A phenylalanine stands out among the alanines and other aliphatic residues at this site on thiamine-monophosphate kinase from Planctomycetota. The starting binder is a helical miniprotein of 64 residues. All structures and changes in binding described here are predictions, and none has been measured.

Target sequence, possibly a single domain of the enzyme: MTTGEFAFLEWLRQRTPSTERVLLGPGDDTAILRWPRGPHCLVTTDMLLEGSCFRLAETHPGTRGAGTARQVGRKAMAVNLSDMAAMAGIPVAAVVSIGLPRKGGRALAEELYLGLRERADAFNTAIIGGDTNSWDGPLVINVALLGEATPRGAVRRKRARPGEGLFVTAPPGGRVLGK

Starting binder: MFEERLRKFVLKVIKEIYKDLPEEEYEEEAEELVENLAKAGMSEENLKIVKEKIAYVYKKIFLN

Predicted structure:
């Protein structure tokens, strides 16, 4: 780990807010969460790859549809939040792993983190750990999200039970949800 | 209650994600989706539809 990477990680630790669910936050070998009795722990993860899932405006100026590092950070967290929502879970905490392209520098990393933070904070989700490494490849972001649900709340079936409400299939781009 | 927390979370997810869209027509779509979901409830089928619509939104924003 380079001196620049240590400075960035220290900057990040000093700026990462906590929640009451966090007993030990980032900066140690593990984080520790308080987990109440009863609810299941839901876990989801998504990896986003520059060039496949998004393009960066900072490294591809003038490219149509390219996002800023801040927007990409918001997207990376939001994808995980959406998966949690779809499984009827409520988010609790996340860990974030980042492969940083050497060309992007510290400014790219800071903006990316601020975007991740914006979404996590909006949903009372603590970023409790993660890792960063530099390499010669494109930007890679992985977010793993922990959430909670009651056993009755967790989505497990591939099709509706008899007697559930009406379901209206909508075309892409929106339409009516039935019940 | 957990169900109330879940409802608030899901509706907020929709609102926050649609804010990243550049076009005003998606604001109307987001409002309609939030309103319909609030009326129809948080069934498994409805939450699956929400996930599919959000995936479609991200496809339009970034790499199609």
């Amino acid at each position: 780990m380079t001196t620049g990477e240590f400075a960035f990680l220290e900057w990040l630790r000093q700026r990462t807010p906590s929640t009451e669910r966090v007993l030990l936050g980032p900066g140690d070998d593990t984080a520790i969460l308080r987990w109440p009795r009863g609810p299941h722990c839901l876990v989801t993860t998504d990896m986003l790859l520059e060039g496949s899932c998004f393009r960066l405006a900072e490294t591809h100026p003038g490219t149509r549809g390219a996002g800023t590092a801040r927007q990409v950070g918001r997207k990376a967290m939001a994808v995980n939040l959406s998966d949690m929502a779809a499984m009827a879970g409520i988010p609790v905490a996340a860990v974030v792993s980042i492969g940083l392209p050497r060309k992007g520098g510290r400014a790219l990393a800071e903006e990316l983190y601020l975007g991740l933070r914006e979404r996590a904070d909006a949903f009372n989700t603590a970023i409790i750990g993660g890792d960063t490494n530099s390499w010669d490849g494109p930007l890679v972001i992985n977010v793993a999200l922990l959430g909670e649900a009651t056993p009755r709340g967790a989505v497990r079936r591939k099709r509706a039970r008899p007697g559930e409400g009406l379901f209206v299939t909508a075309p892409p781009g929106g339409r009516v949800l039935g019940k | 209650m957990f169900e109330e927390r879940l409802r608030k979370f899901v509706l907020k997810v929709i609102k926050e994600i649609y804010k990243d869209l550049p076009e005003e027509e998606y604001e109307e779509e987001a409002e309609e989706l939030v309103e319909n979901l609030a009326k129809a409830g948080m069934s498994e089928e409805n939450l699956k539809i929400v996930k599919e619509k959000i995936a479609y939104v991200y496809k339009k924003i970034f790499l199609n």

That phenylalanine is the target's Phe123, and the binder's first helix lies against it. Each step mutates the current lead, initially the starting binder, and is compared with it.

## Step 1: positions 44 and 58

Glutamate 44 changes to glutamine and tyrosine 58 to glutamate, both in the binder's third helix. Glu44 touches target Val155, while Tyr58 rests on target Lys75, Ala78 and Val79. The variant ranks lower and is dropped. It cannot be placed reliably, but a charge is plausibly a poor substitute for a ring on that largely nonpolar patch.

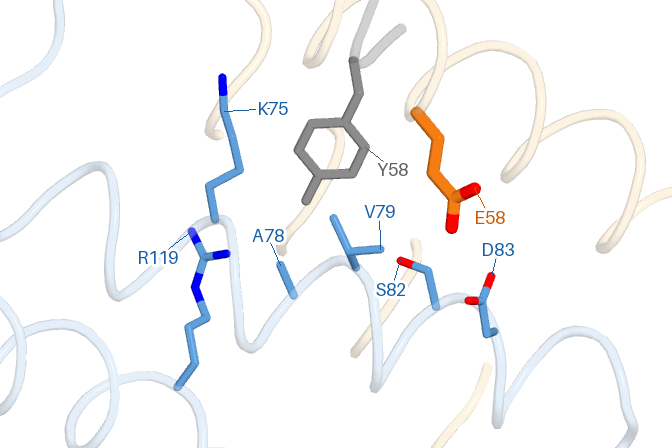
Tyrosine 58 to glutamate near target Lys75, Ala78 and Val79, with the old side chain gray, the new one orange and target residues blue. The close-ups each come from a single predicted structure, whose polar contacts are dashed; the text counts only contacts that most of the models share.

## Step 2: positions 8, 12 and 18

In the first helix, lysines 8 and 12 change to glutamine, and tyrosine 18 to leucine. Only Lys12 consistently engages the target, touching Ala122 and Phe123 and hydrogen bonding to the Ala122 backbone. The modelled interface improves greatly, and this design becomes the current lead.

Gln12 keeps the hydrogen bond and the Phe123 contact, while Gln8 and Leu18 form no lasting contacts. The binder adopts a different pose, which these local contacts do not explain.

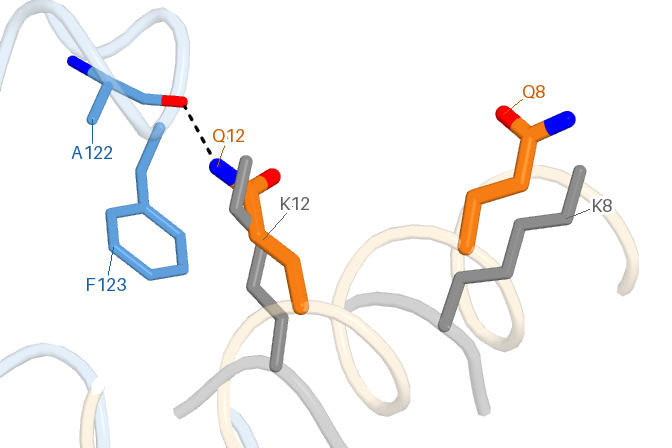
Lysines 12 and 8 to glutamine, with target Ala122 and Phe123.

## Step 3: positions 5, 21 and 25

This step takes arginine 5 to histidine, leucine 21 to threonine and glutamate 25 to arginine. Arg5 lies on target Ile90 and forms a salt bridge with target Glu148. Leu21 is in a loop without regular contacts, and Glu25 grazes target Leu177.

The predicted effect is strongly negative, so the lead stands. No dependable pose emerges. Histidine, shorter and mostly neutral, probably cannot sustain the salt bridge, although the other mutations may contribute.

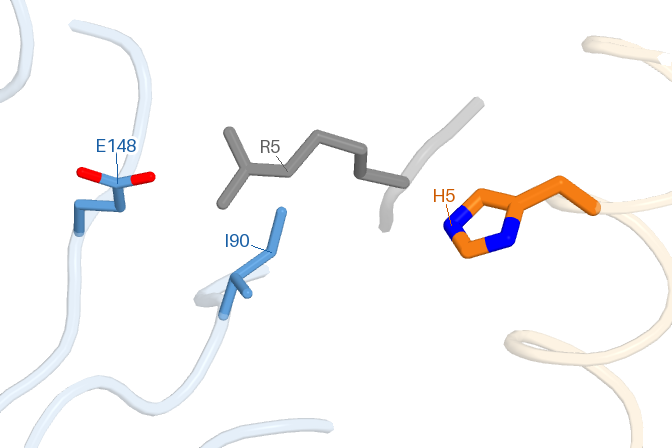
Arginine 5 to histidine, overlaid on the lead's pose beside target Ile90 and Glu148.

## Step 4: positions 33 and 36

The second helix receives leucine 33 to glutamate and asparagine 36 to histidine. Leu33 sits against target Ala85, and Asn36 hydrogen bonds to the backbone of target Ala86. The modelled interaction gets much weaker, and neither mutation is kept.

The pose shifts, though Glu33 still meets Ala85 and both new residues bond to the Ala86 backbone. The cost of putting a carboxylate on a nonpolar surface may outweigh the added bond.

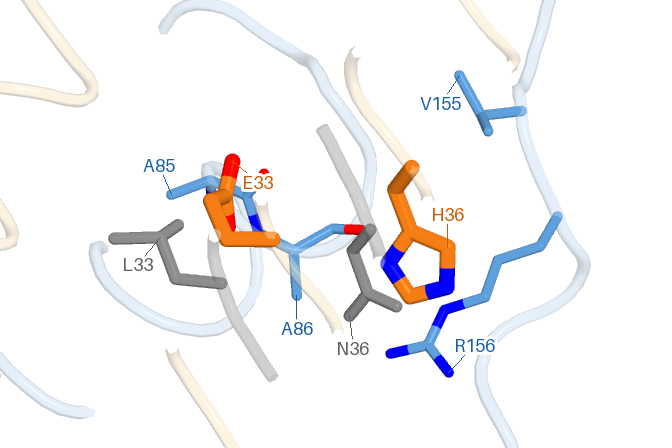
Asparagine 36 to histidine and leucine 33 to glutamate, near target Ala85 and Ala86.

## Step 5: positions 2, 9 and 40

The mutations are phenylalanine 2 to histidine, phenylalanine 9 to methionine and alanine 40 to glutamine. Phe2 covers target Ile90, Glu148, Ala149 and Thr150. Phe9 nestles among target Leu81, Met84, Ala85, Gly89, Ile90, Pro91 and Phe123, while Ala40 skims target Ala88, Arg152 and Gly153. This variant ranks far lower and is discarded.

On the target, His2 touches only Pro151, Met9 loses Leu81, Met84 and Gly89, and Gln40 meets Met87 and Ala88. Removing both phenyl rings likely leaves the hydrophobic surface poorly covered.

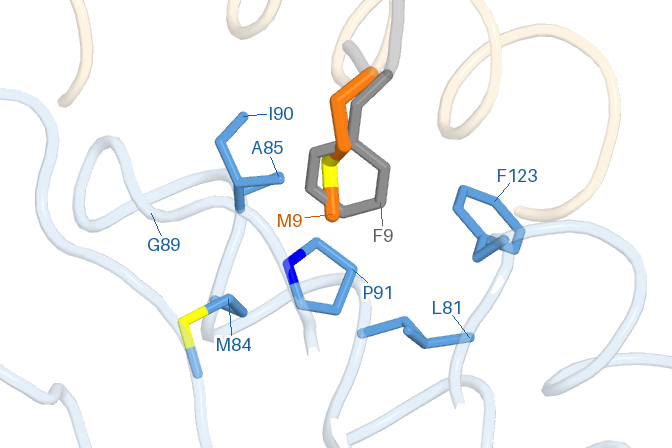
Phenylalanine 9 to methionine among target Leu81, Met84, Ile90 and Phe123.

## Step 6: positions 5 and 21

Arginine 5, the partner of target Ile90 and Glu148, changes to phenylalanine, and leucine 21, in its loop off the interface, to proline. The modelled interface deteriorates sharply, leaving the lead in place. The binder's position becomes uncertain. Phenylalanine cannot pair with Glu148, and proline may also strain the loop.

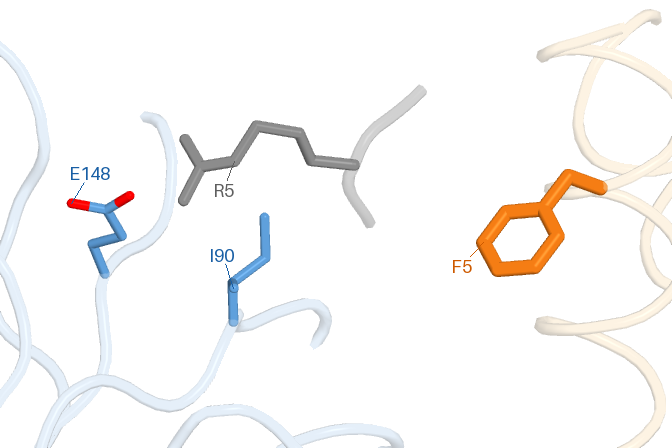
Arginine 5 to phenylalanine, overlaid on the lead's pose near target Ile90 and Glu148.

## Step 7: positions 9, 18 and 25

Here phenylalanine 9 changes to glutamine, leucine 18 to alanine and glutamate 25 to arginine. Phe9 fills the pocket between target Leu81, Ile90 and Phe123, Leu18 has no regular target partner, and Glu25 brushes target Leu177. The design ranks far below the lead and is set aside. No reliable complex is predicted, possibly because a polar amide is costly to bury in that pocket.

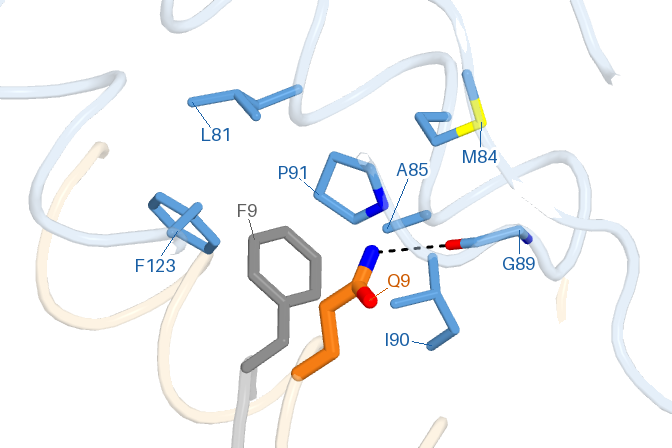
Phenylalanine 9 to glutamine, with target Leu81, Met84, Pro91 and Phe123.

## Step 8: positions 5 and 41

Arginine 5 to valine is combined with glycine 41 to aspartate. Arg5 spans target Ile90 and Glu148, and Gly41, in a loop, lightly touches target Arg152. The predicted effect is heavily negative, and both are dropped. The model finds no convincing placement. Valine offers Glu148 no charge, and the loop may need glycine's flexibility.

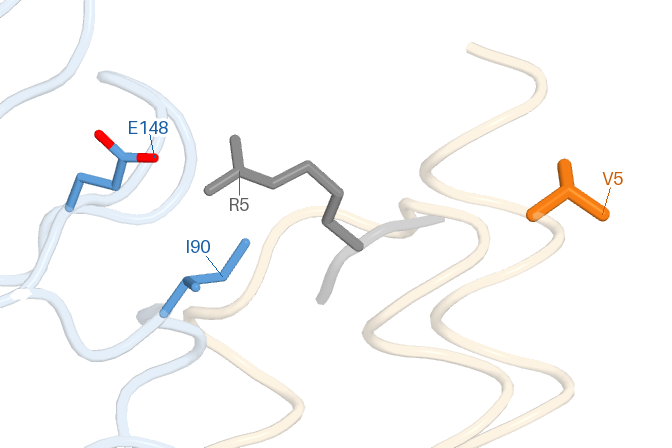
Arginine 5 to valine, superimposed on the lead's pose with target Ile90 and Glu148.

## Step 9: positions 9 and 29

Phenylalanine 9, in the pocket by target Phe123, changes to tryptophan, and glutamate 29, which touches target Arg175, to aspartate. The modelled interaction is much weaker, so the lead is unchanged.

Trp9 retains the pocket contacts and adds a hydrogen bond to the backbone of target Gly89, but binder Leu6 loses touch with that glycine. Asp29 only grazes target Leu177. The larger ring may displace its neighbor, and the shorter acid may fall short of Arg175.

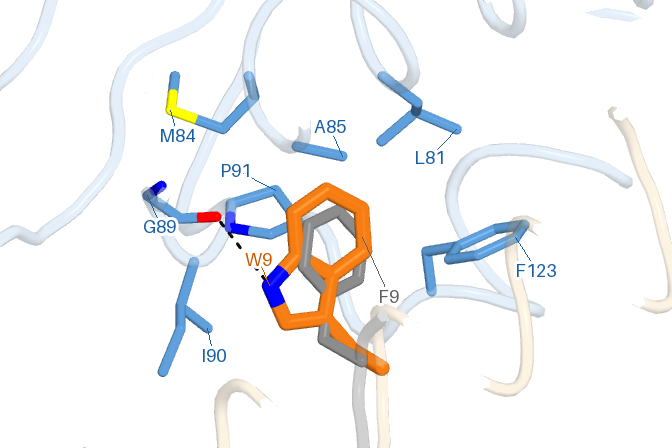
Phenylalanine 9 to tryptophan beside target Gly89, Ile90 and Phe123.

## Step 10: positions 9 and 12

This step pairs phenylalanine 9 to isoleucine with glutamine 12 to tryptophan. Both original residues touch target Phe123, Phe9 from within the pocket and Gln12 while bonding to the target's Ala122 backbone. The variant ranks much lower and is not retained.

Ile9 reaches only target Ala85, Pro91 and Phe123. Trp12 lies against target Ala78, Arg119 and Phe123 without the hydrogen bond. The pose shifts and binder Arg5 loses its salt bridge, suggesting that the redistributed bulk unseats the helix.

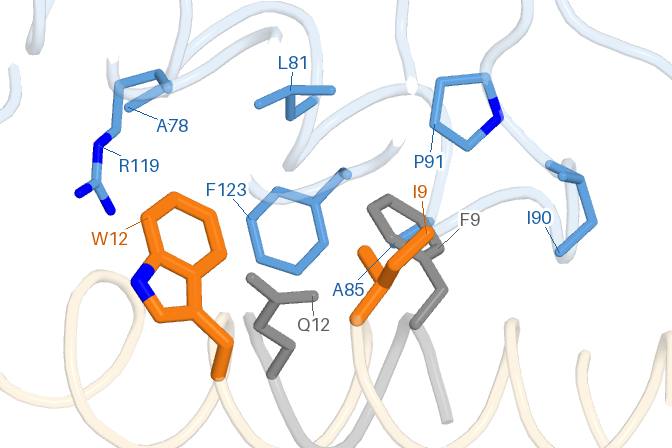
Phenylalanine 9 to isoleucine and glutamine 12 to tryptophan, near target Ala85, Arg119 and Phe123.

## Step 11: positions 37 and 40

In the second helix, leucine 37 changes to alanine and alanine 40 to proline. Leu37 rests on target Ala88, and Ala40 skims Ala88, Arg152 and Gly153. The modelled interface deteriorates markedly, and the pair is rejected. The pose is unresolved. Alanine removes nonpolar bulk, and proline probably disturbs the helix.

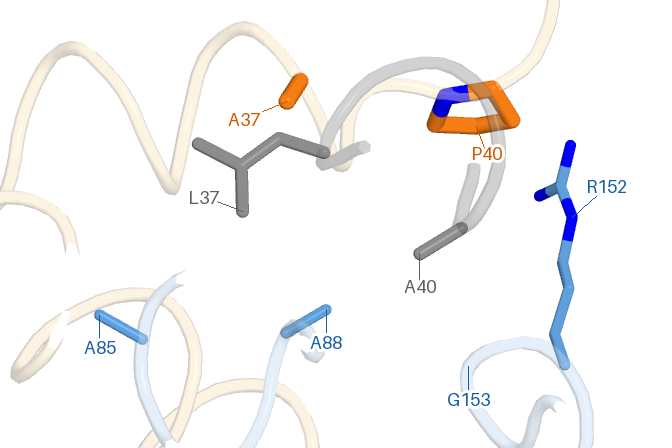
Alanine 40 to proline and leucine 37 to alanine, overlaid on the lead's pose near target Ala88, Arg152 and Gly153.

## Step 12: positions 21 and 36

Leucine 21, which has no consistent target contact, changes to tryptophan, and asparagine 36, bonded to the target's Ala86 backbone, to histidine. The predicted effect is strongly negative, and the lead remains. No trustworthy pose results. Histidine also features in step 4, so its ring may fit poorly here, but it is never tested alone.

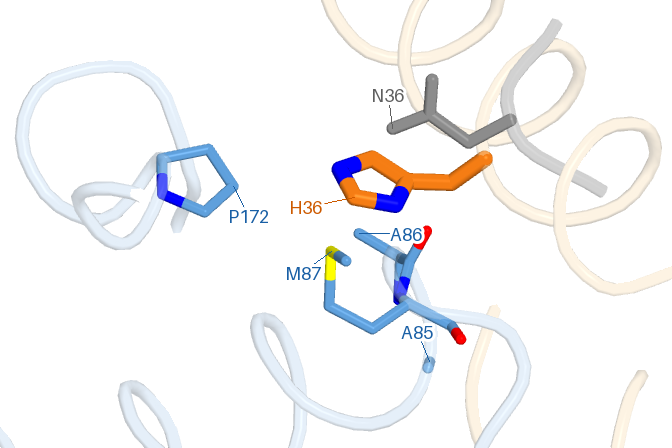
Asparagine 36 to histidine, superimposed on the lead's pose by target Ala85, Ala86 and Met87.

## Step 13: positions 12 and 18

Glutamine 12 to lysine and leucine 18 to tyrosine restore two starting residues. Gln12 engages target Ala122 and Phe123, whereas Leu18 stays off the interface. The design ranks far lower, so Gln12 and Leu18 stay.

Lys12 makes the same contacts as glutamine and Tyr18 makes no lasting ones, yet the pose differs. Because Gln8 is still present, the gain in step 2 appears to require Gln12, Leu18 or both.

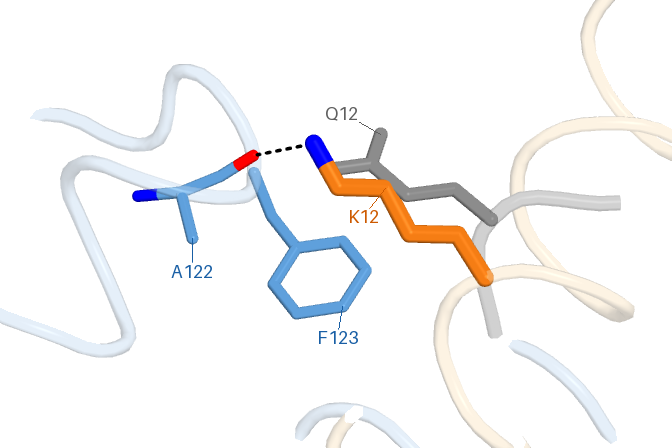
Glutamine 12 to lysine beside target Ala122 and Phe123.

## Step 14: positions 9 and 29

Phenylalanine 9 to tryptophan now accompanies glutamate 29 to isoleucine. Phe9 occupies the hydrophobic pocket, and Glu29 meets target Arg175. The modelled interaction weakens greatly, and neither is adopted.

Trp9 again bonds to the target's Gly89 backbone while binder Leu6 loses that residue. Ile29 leaves the interface and the pose shifts. Crowding by tryptophan and loss of the acid are both plausible causes.

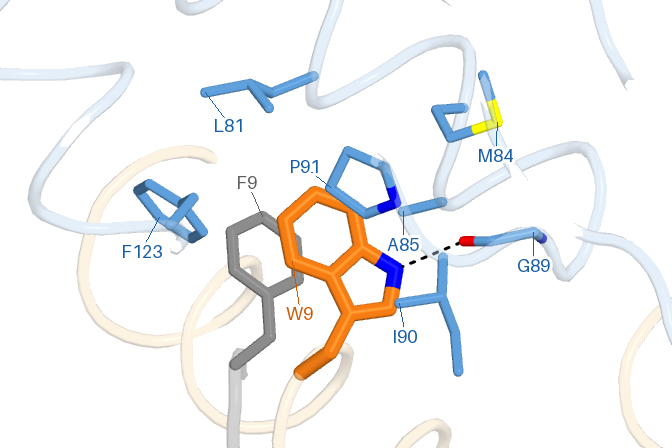
Phenylalanine 9 to tryptophan, with target Met84, Gly89, Pro91 and Phe123.

## Step 15: positions 6, 29 and 33

The mutations are leucine 6 to phenylalanine, glutamate 29 to isoleucine and leucine 33 to methionine. On the target, Leu6 covers Ala88, Gly89 and Ile90, Glu29 touches Arg175, and Leu33 touches Ala85. The variant ranks far below the lead and is dropped.

In a shifted pose, Phe6 keeps leucine's partners, but Ile29 and Met33 only brush target Ser82 and Ala85, respectively. The second helix seems to lose its grip.

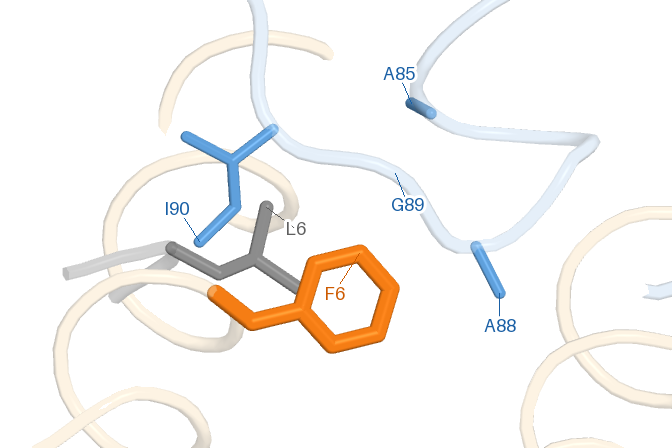
Leucine 6 to phenylalanine over target Ala88, Gly89 and Ile90.

## Step 16: positions 6, 12 and 16

Leucine 6 changes to isoleucine, glutamine 12 to leucine and glutamate 16 to serine. Leu6 lies along target Ala88 to Ile90, Gln12 engages target Ala122 and Phe123, and Glu16 grazes those two and Arg119. The modelled interface deteriorates severely, and the lead holds.

The pose shifts, with Ile6 keeping only Ile90 and Leu12 only Phe123. Ser16 makes a backbone hydrogen bond to Arg119, apparently too little to offset the lost packing and Ala122 bond.

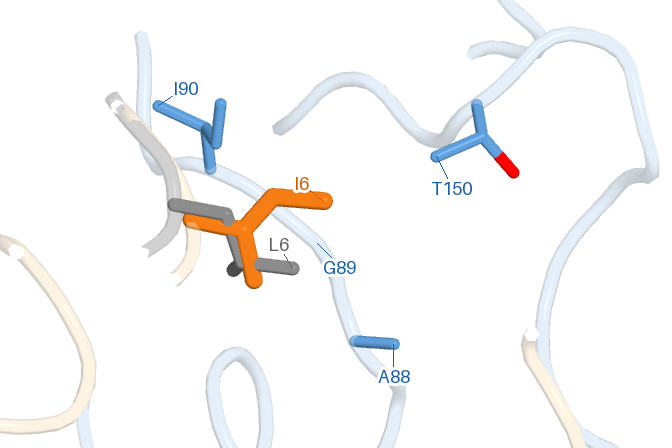
Leucine 6 to isoleucine near target Ala88, Gly89 and Ile90.

## Step 17: positions 2, 5 and 18

Phenylalanine 2 and arginine 5 each change to tyrosine, and leucine 18 to phenylalanine. Phe2 and Arg5 both contact target Ile90 and Glu148, with Phe2 extending to Ala149 and Thr150. Leu18 has no regular target partner. The predicted effect is negative, and the mutations are not kept.

Tyr2 hydrogen bonds to the target backbone at Glu148, Ala149 and Thr150, and Phe18 brushes target Ser82. Tyr5 only grazes Ile90, and the lost salt bridge may outweigh the new bonds.

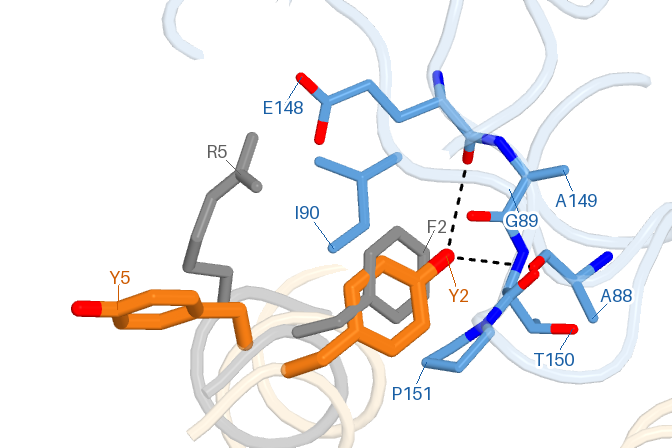
Phenylalanine 2 and arginine 5 to tyrosine, near target Ile90, Glu148, Ala149 and Thr150.

## Step 18: positions 19 and 49

Lysine 19 changes to serine in the first helix, and isoleucine 49 to lysine in the third. Neither consistently touches the target in the current lead. The modelled interaction gets stronger, and both mutations are carried forward. The new residues also stay off the interface, so contacts do not explain the gain.

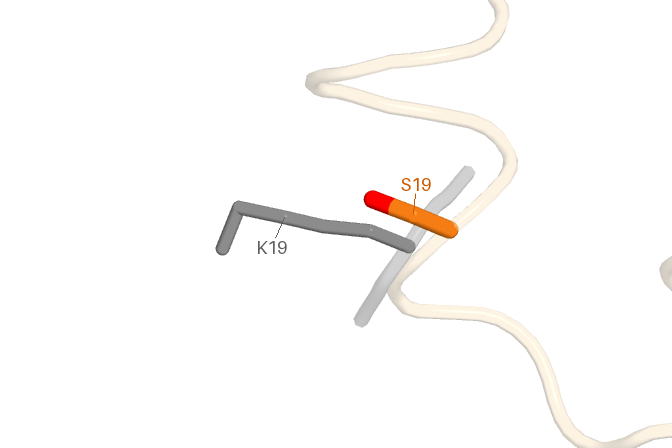
Lysine 19 to serine, with no target residue near enough to be drawn.

## The resulting design

The design from step 18 is the best overall and ranks far above the starting binder, carrying Gln8, Gln12, Leu18, Ser19 and Lys49.

Final binder: MFEERLRQFVLQVIKEILSDLPEEEYEEEAEELVENLAKAGMSEENLKKVKEKIAYVYKKIFLN

Its confidently predicted interface uses the first and second helices, whereas the starting binder uses the first and third.

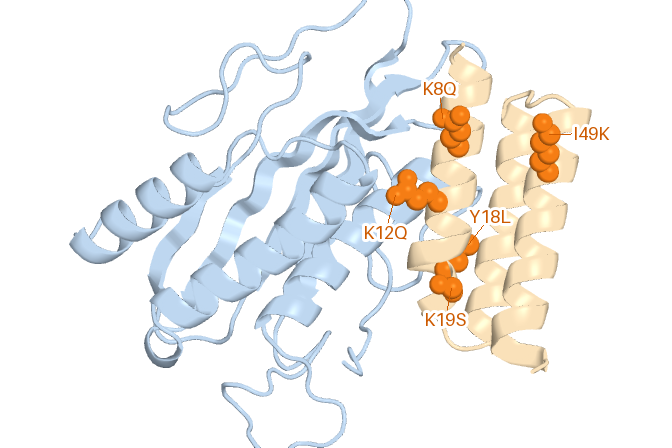
The final complex, with the target pale blue, the binder pale orange and side chains that differ from the start as orange spheres.

## What the predictions favor

Because mutations are always combined, individual preferences are inferences. The predictions favor phenylalanine at binder position 9, in the pocket lined by target Leu81, Met84, Ile90 and Phe123. Around it they favor nonpolar side chains: Phe2 and Leu6 by target Ile90, Val13 and Ile17 by target Phe123, and Leu33 and Leu37 on target Ala85 and Ala88.

Polar residues complete the modelled interface. Binder Gln12 and Asn36 offer amides to the target backbone at Ala122 and Ala86. Binder Arg5 pairs with target Glu148, while the binder's acids meet target arginines: Asp20 with Arg119, Glu32 with Arg157, and Glu29 with Arg157, Arg161 and Arg175.

The predictions argue against resizing the side chain at position 9 or making it polar, removing the charge at 5, shortening or removing the acid at 29, and putting charge at 33 or proline at 40. An added hydrogen bond does not appear to compensate for lost packing or a lost salt bridge.